A leucine near the amino terminus of the target, a PD-(D/E)XK nuclease superfamily protein from Vibrionaceae, gives the binding site its most distinctive feature. It projects from a helix and forms a hydrophobic patch with residues on nearby strands, bordered by basic side chains and polar loops.

The target has the sequence: MCENHSLLRVIKDTAVRLEAHLNIYNPAINNERNGIPEANLTVHFAHQCLRRDWLVYPEASNVSHNADSQNPIRVDLHVICEAQFILTVESKKFHSVEKAKEIISDYQRAQSLHYPHQYKDLPHYVLLLAITEDPNYENWWCNSENWYNNAAVWKELANILQNGDMALSSFPMHTDEKTHHLLYAISKVAE

The starting design is a minibinder of 63 residues: SEAIRRVREQVARRRKKTRNFLRLLPSLGPFSEADAAEFRAQAEGKLRDFLRRAEARLRELRQ

The binder consists of two helices joined by a loop. Around the leucine, L8, the target's patch includes A167, F171, Y184 and I186, and both binder helices lie against it. All structures and effects described here come from computational prediction, and none has been confirmed by experiment. Each variant makes one edit to the binder and is compared with the best design so far.

## Histidine at position 35

The first variant changes D to H at position 35, in the second helix, where the aspartate forms a salt bridge with target R9. Predicted affinity is lower, and the starting design stands. The variant cannot be placed reliably on the target, so its contacts are unknown. A bulky ring may fit poorly where a small polar group meets the arginine.

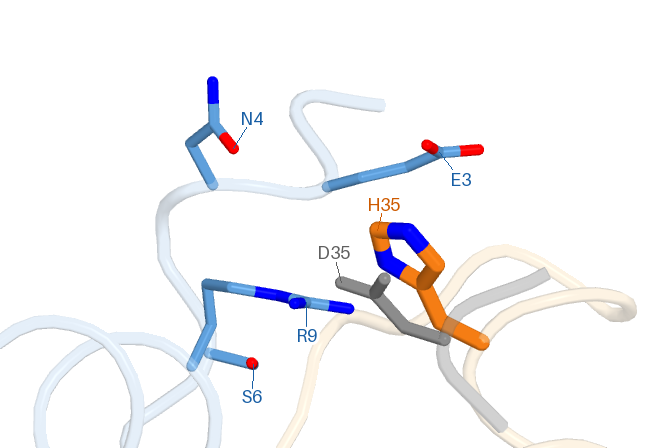
D to H at position 35, with the old side chain in gray, the new one in orange, and target E3, N4, S6 and R9 in blue. Each close-up shows one of several predicted models, with close polar atoms joined by dashes; the text counts only contacts that most of the models share.

## Aspartate at position 38

One helical turn further along, binder E38 forms salt bridges with target R9 and K12. Changing E to D at position 38 lowers predicted affinity, and the edit is dropped. No dependable pose emerges. Since the charge is preserved, the likely problem is reach: aspartate is one methylene shorter and may not span the gap to these basic residues.

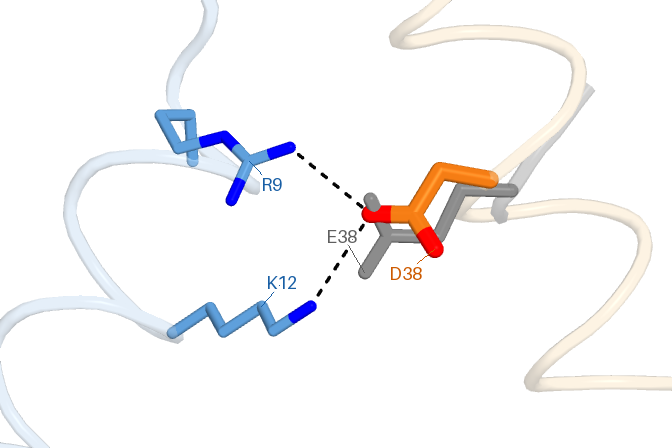
E to D at position 38, beside target R9 and K12.

## Glycine at position 30

This variant changes P to G at position 30, in the connecting loop, where proline only grazes target S6 and Q84. Predicted affinity is higher, and the edit is carried forward. Glycine in turn only brushes target H5 and S6, so direct contacts do not explain the gain. It may allow a backbone conformation that the proline ring forbids, helping the flanking helices settle onto the target.

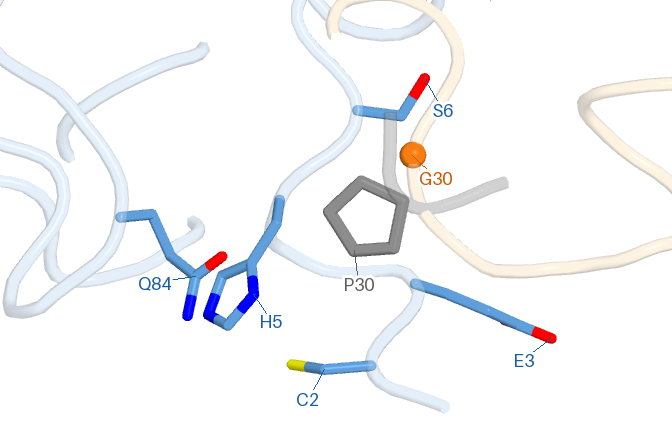
P to G at position 30, near target H5, S6 and Q84.

## Leucine at position 39

Binder F39, in the second helix, rests against target L8, R9, K12 and F171. With F to L at position 39, predicted affinity is much lower, so phenylalanine stays. The variant has no trustworthy bound arrangement. Leucine is hydrophobic too, but it probably lacks the broad, flat surface needed to cover both the patch and the aliphatic stems of the basic residues.

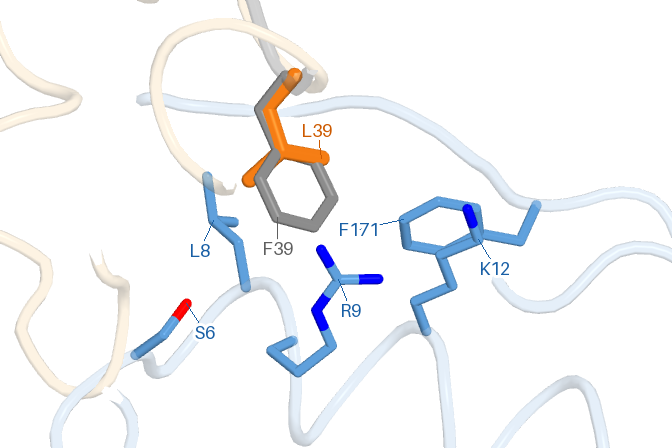
F to L at position 39, with the variant laid onto the earlier design's pose, among target L8, R9, K12 and F171.

## Leucine at position 21

The same substitution in the first helix, F to L at position 21, replaces a ring that lies against target L8, A167 and Y184. The result is a much lower predicted affinity, and the edit is not kept. Of those partners, leucine retains only A167. Binder L25 and L28 gain contacts with target L8 and L7, respectively, while binder L24 loses target M166. The neighbours appear to shift around the smaller side chain without making up for the ring.

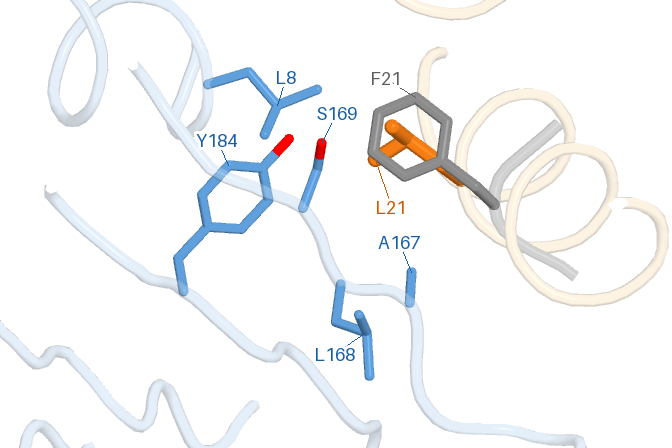
F to L at position 21, facing target L8, A167 and Y184.

## Tyrosine at position 30

Here the edit is G to Y at position 30, the loop site that lightly skims target H5 and S6. Predicted affinity is much lower, and glycine remains. Tyrosine does lean on target H5, and its backbone forms a hydrogen bond with that of target S6, so the loss comes despite added contact. With glycine ahead of both proline and tyrosine, backbone freedom seems to matter more here than side-chain packing.

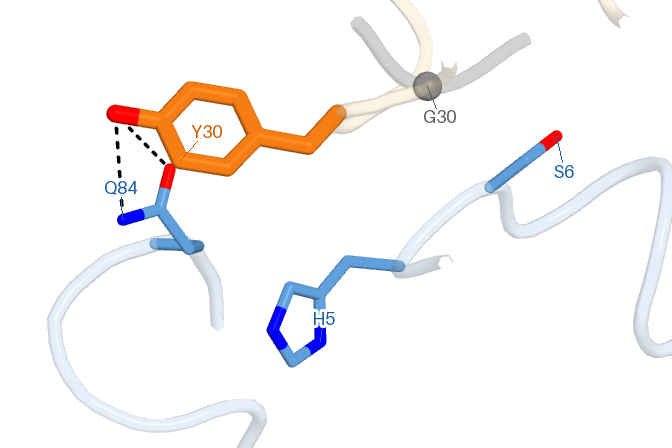
G to Y at position 30, next to target H5, S6 and Q84.

## Lysine at position 14

In the first helix, binder R14 lies against target N143 and hydrogen-bonds to it. Changing R to K at position 14 gives a higher predicted affinity, and this variant becomes the best design so far. Lysine keeps both interactions, while binder R13 gains contact with target S144 and binder D35 settles against target R9. The slimmer cation may let the binder seat more closely, although its own contacts do not show why it is preferred.

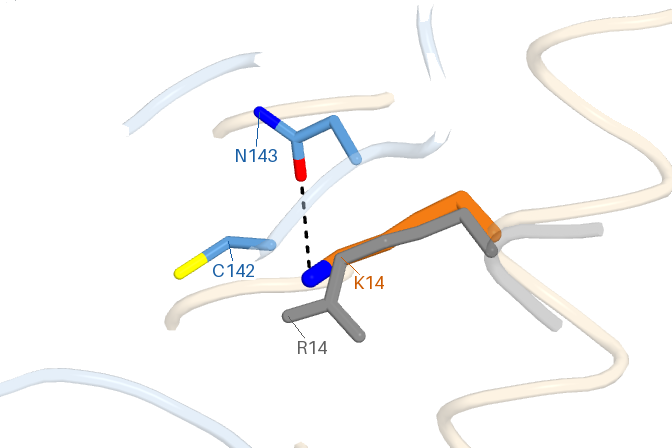
R to K at position 14, with target C142 and N143.

## Arginine at position 17

Binder K17, on the same helix, hydrogen-bonds to target S144 and the backbone of target W141 and C142, and touches target Q162 and L168. After K to R at position 17, predicted affinity is about the same, and lysine is retained. Arginine preserves the hydrogen bonds and the L168 contact. Elsewhere, binder L28 gains target L8, while binder R13 and K14 lose their packing against target S144 and N143. Either cation seems to fit.

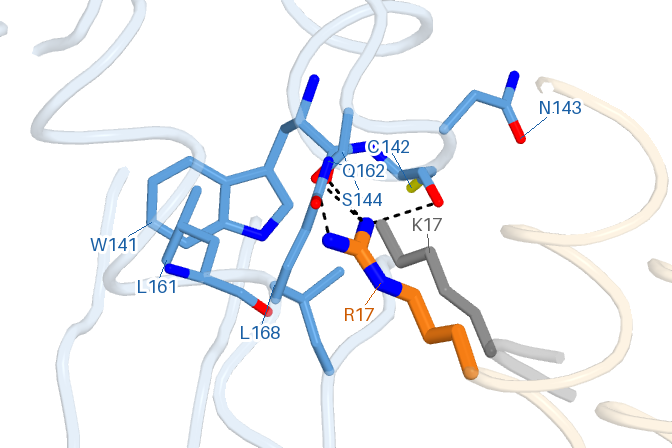
K to R at position 17, among target W141, C142, S144, Q162 and L168.

## Threonine at position 29

This variant changes G to T at position 29, at the end of the first helix, where glycine makes only glancing contact with target H5, S6, L7, F85 and Y125. Predicted affinity is much higher, and the edit is adopted.

Threonine sits against target L8. Its neighbour, binder L28, now also presses on that leucine and forms a backbone-to-backbone hydrogen bond with it. In exchange, the backbone hydrogen bond from binder S27 to target Y125 is lost, as is the packing of binder D35 against target S6. The gain plausibly comes from fuller burial of L8 and better alignment of the two backbones.

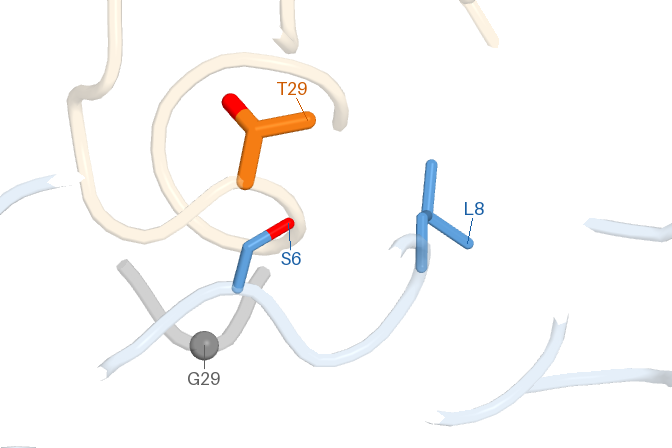
G to T at position 29, with the old binder laid onto the new pose, beside target S6 and L8.

## Glutamine at position 17

In the best design so far, binder K17 hydrogen-bonds to target S144 and the backbone of target W141, and rests on target L168. Changing K to Q at position 17 leaves predicted affinity essentially unchanged, and the edit is set aside. Glutamine keeps only the L168 contact, while binder F21 gains contact with target L8. The lysine's charge and hydrogen bonds may be worth little overall, perhaps because water satisfies the same groups nearly as well.

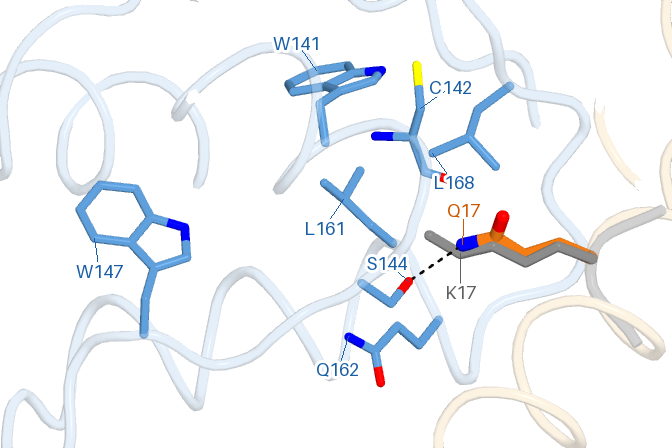
K to Q at position 17, near target W141, S144 and L168.

## Tyrosine at position 35

Binder D35 now hydrogen-bonds to target S6, lies against target R9 in a salt bridge, and sits near the like charge of target E3. Predicted affinity is lower with D to Y at position 35, so aspartate stays. Tyrosine touches all of these residues, but binder E38 loses its salt bridge to R9 and binder F39 its contact with R9. Binder Q10 also parts from target E145. As with histidine, a ring may be too bulky here, disturbing an arginine that other binder residues use.

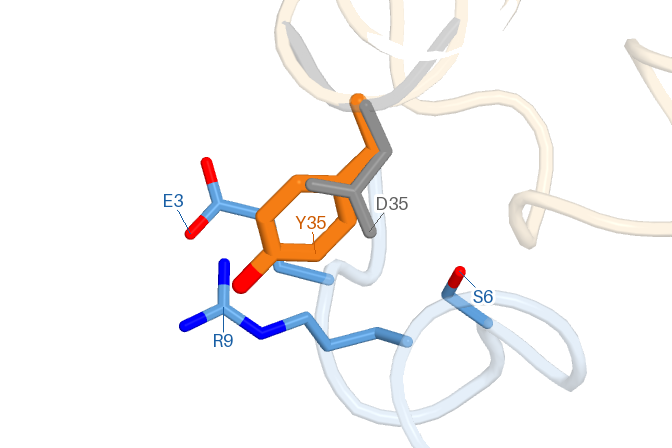
D to Y at position 35, against target E3, S6 and R9.

## Asparagine at position 35

The edit D to N at position 35 puts a neutral amide of similar size in place of the carboxylate that engages target S6 and R9. Predicted affinity holds level, and the best design so far is unchanged. Asparagine hydrogen-bonds to R9, and relief of the repulsion from target E3 may offset the missing salt bridge. Together, the variants at this position suggest that small size and polarity matter more than charge.

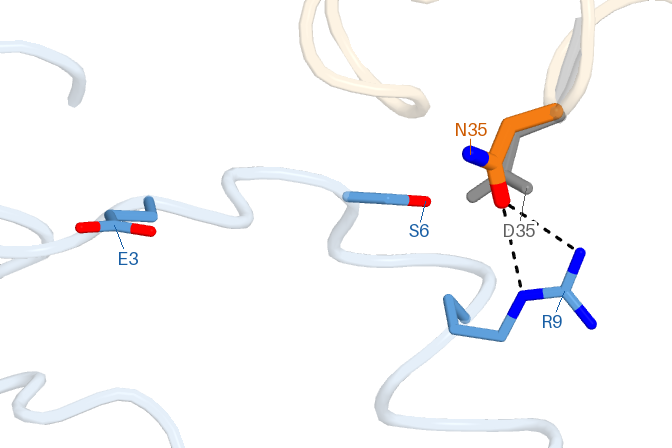
D to N at position 35, with target E3, S6 and R9.

## Lysine at position 10

Binder Q10, early in the first helix, touches target E145. Changing Q to K at position 10 makes no appreciable difference to predicted affinity, and glutamine is kept. Lysine touches the same glutamate without forming a salt bridge. Opposite charges at the edge of an interface probably gain little from proximity alone.

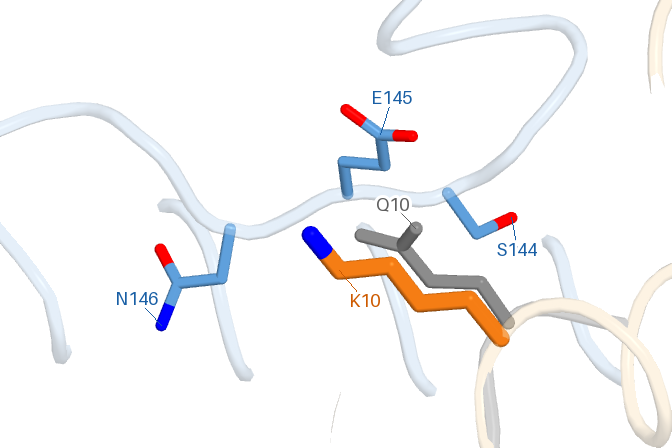
Q to K at position 10, beside target S144, E145 and N146.

## Methionine at position 6

This variant changes R to M at position 6, in the first helix, where arginine now scarcely reaches target Y148. Predicted affinity is similar, and the edit is not carried forward. Methionine finds no lasting partner on the target, which suggests that the position lies too far out to contribute much.

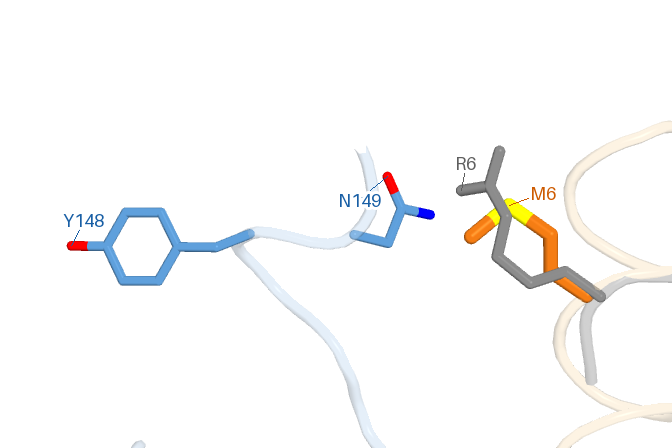
R to M at position 6, near target Y148 and N149.

## Histidine at position 23

From the first helix, binder R23 hydrogen-bonds to the backbone of target G164 and forms a salt bridge with target D165. With R to H at position 23, predicted affinity hardly moves, and arginine remains. Histidine makes no persistent contact with the target. The arginine's interactions thus seem dispensable, perhaps because they barely repay the cost of desolvating and ordering a long side chain.

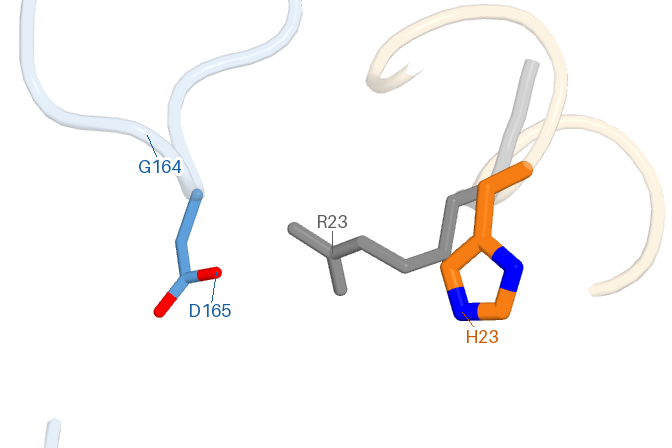
R to H at position 23, opposite target G164 and D165.

## Aspartate at position 32

In the binder's loop, S32 has only faint contact with target C2 and E3. Changing S to D at position 32 yields a comparable predicted affinity, and serine is retained. Aspartate does not engage the target consistently, so its charge is probably left in solvent.

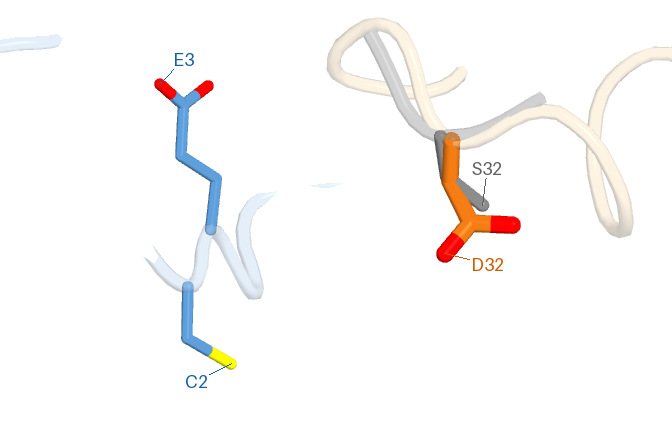
S to D at position 32, near target C2 and E3.

## Valine at position 50

The edit F to V at position 50, in the second helix, removes a ring that rests on target N143 and E145. Predicted affinity stays about where it was, and the edit is not adopted. Valine still touches N143, while binder Q10 gains a hydrogen bond to that residue's backbone and contact with target S144. This phenylalanine faces a polar loop, which may be why it is easier to replace than those on the hydrophobic patch.

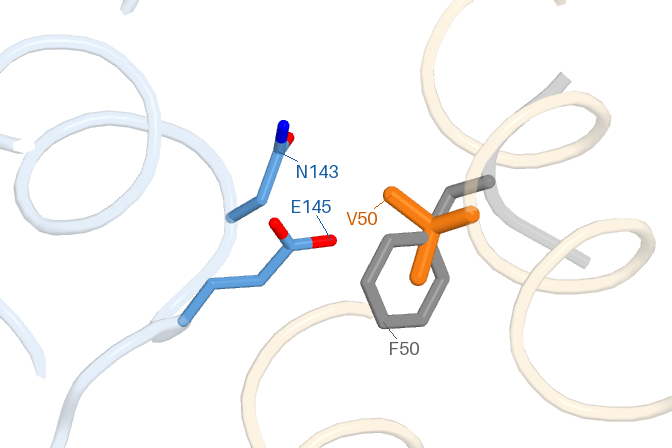
F to V at position 50, with target N143 and E145.

## Tyrosine at position 25

Binder L25, in the first helix, is in marginal contact with target L8. A lower predicted affinity follows L to Y at position 25, and leucine stays. Tyrosine engages L8 no more firmly. Binder F21 loses contact with target L168, while binder K16 gains a hydrogen bond to target N163 and binder L24 meets target M166. The larger side chain may nudge the helix out of position, but the contacts do not clearly account for the loss.

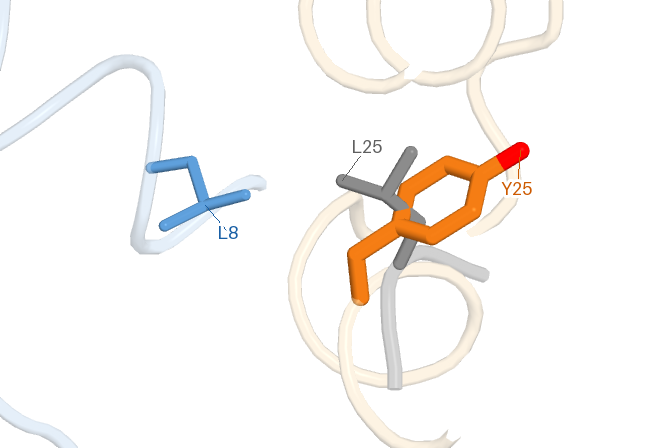
L to Y at position 25, beside target L8.

## The resulting design and the target's preferences

The best design overall combines P to G at position 30, R to K at position 14 and G to T at position 29. Its predicted affinity is much higher than that of the starting design, and its interface is modelled with confidence.

Its sequence is: SEAIRRVREQVARKRKKTRNFLRLLPSLTGFSEADAAEFRAQAEGKLRDFLRRAEARLRELRQ

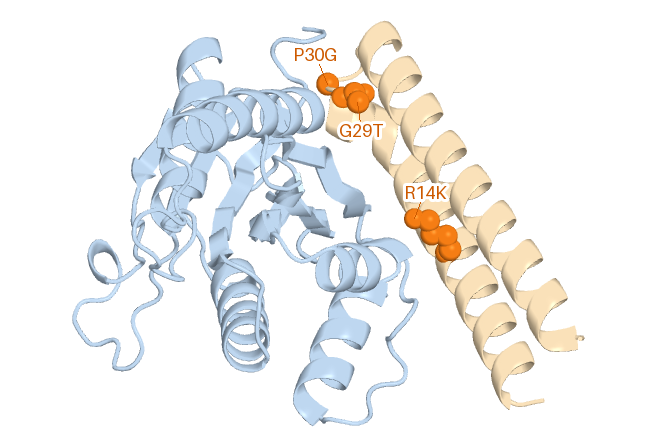
The whole final complex, with the target in pale blue, the binder in pale orange, and the side chains that differ from the start as orange spheres.

The predictions favor, above all, a binder that covers target L8 and the surrounding hydrophobic patch. Phenylalanines at binder positions 21 and 39 carry this part of the interface, and leucine is a poor substitute at either. Threonine at position 29 adds to the cover alongside binder L28, with glycine preferred at position 30. At the target's basic border, the predictions favor the reach of glutamate at binder position 38 and a small polar residue, aspartate or asparagine, at position 35. Opposite target N143, lysine is preferred to arginine at binder position 14.

Binder positions 6, 10, 17, 23, 32 and 50 tolerate the edits tried, even where hydrogen bonds or a salt bridge disappear. For high predicted affinity, the changes to avoid are shrinking the aromatic residues on the patch, shortening the acid at position 38, and placing bulky rings at positions 25, 30 or 35.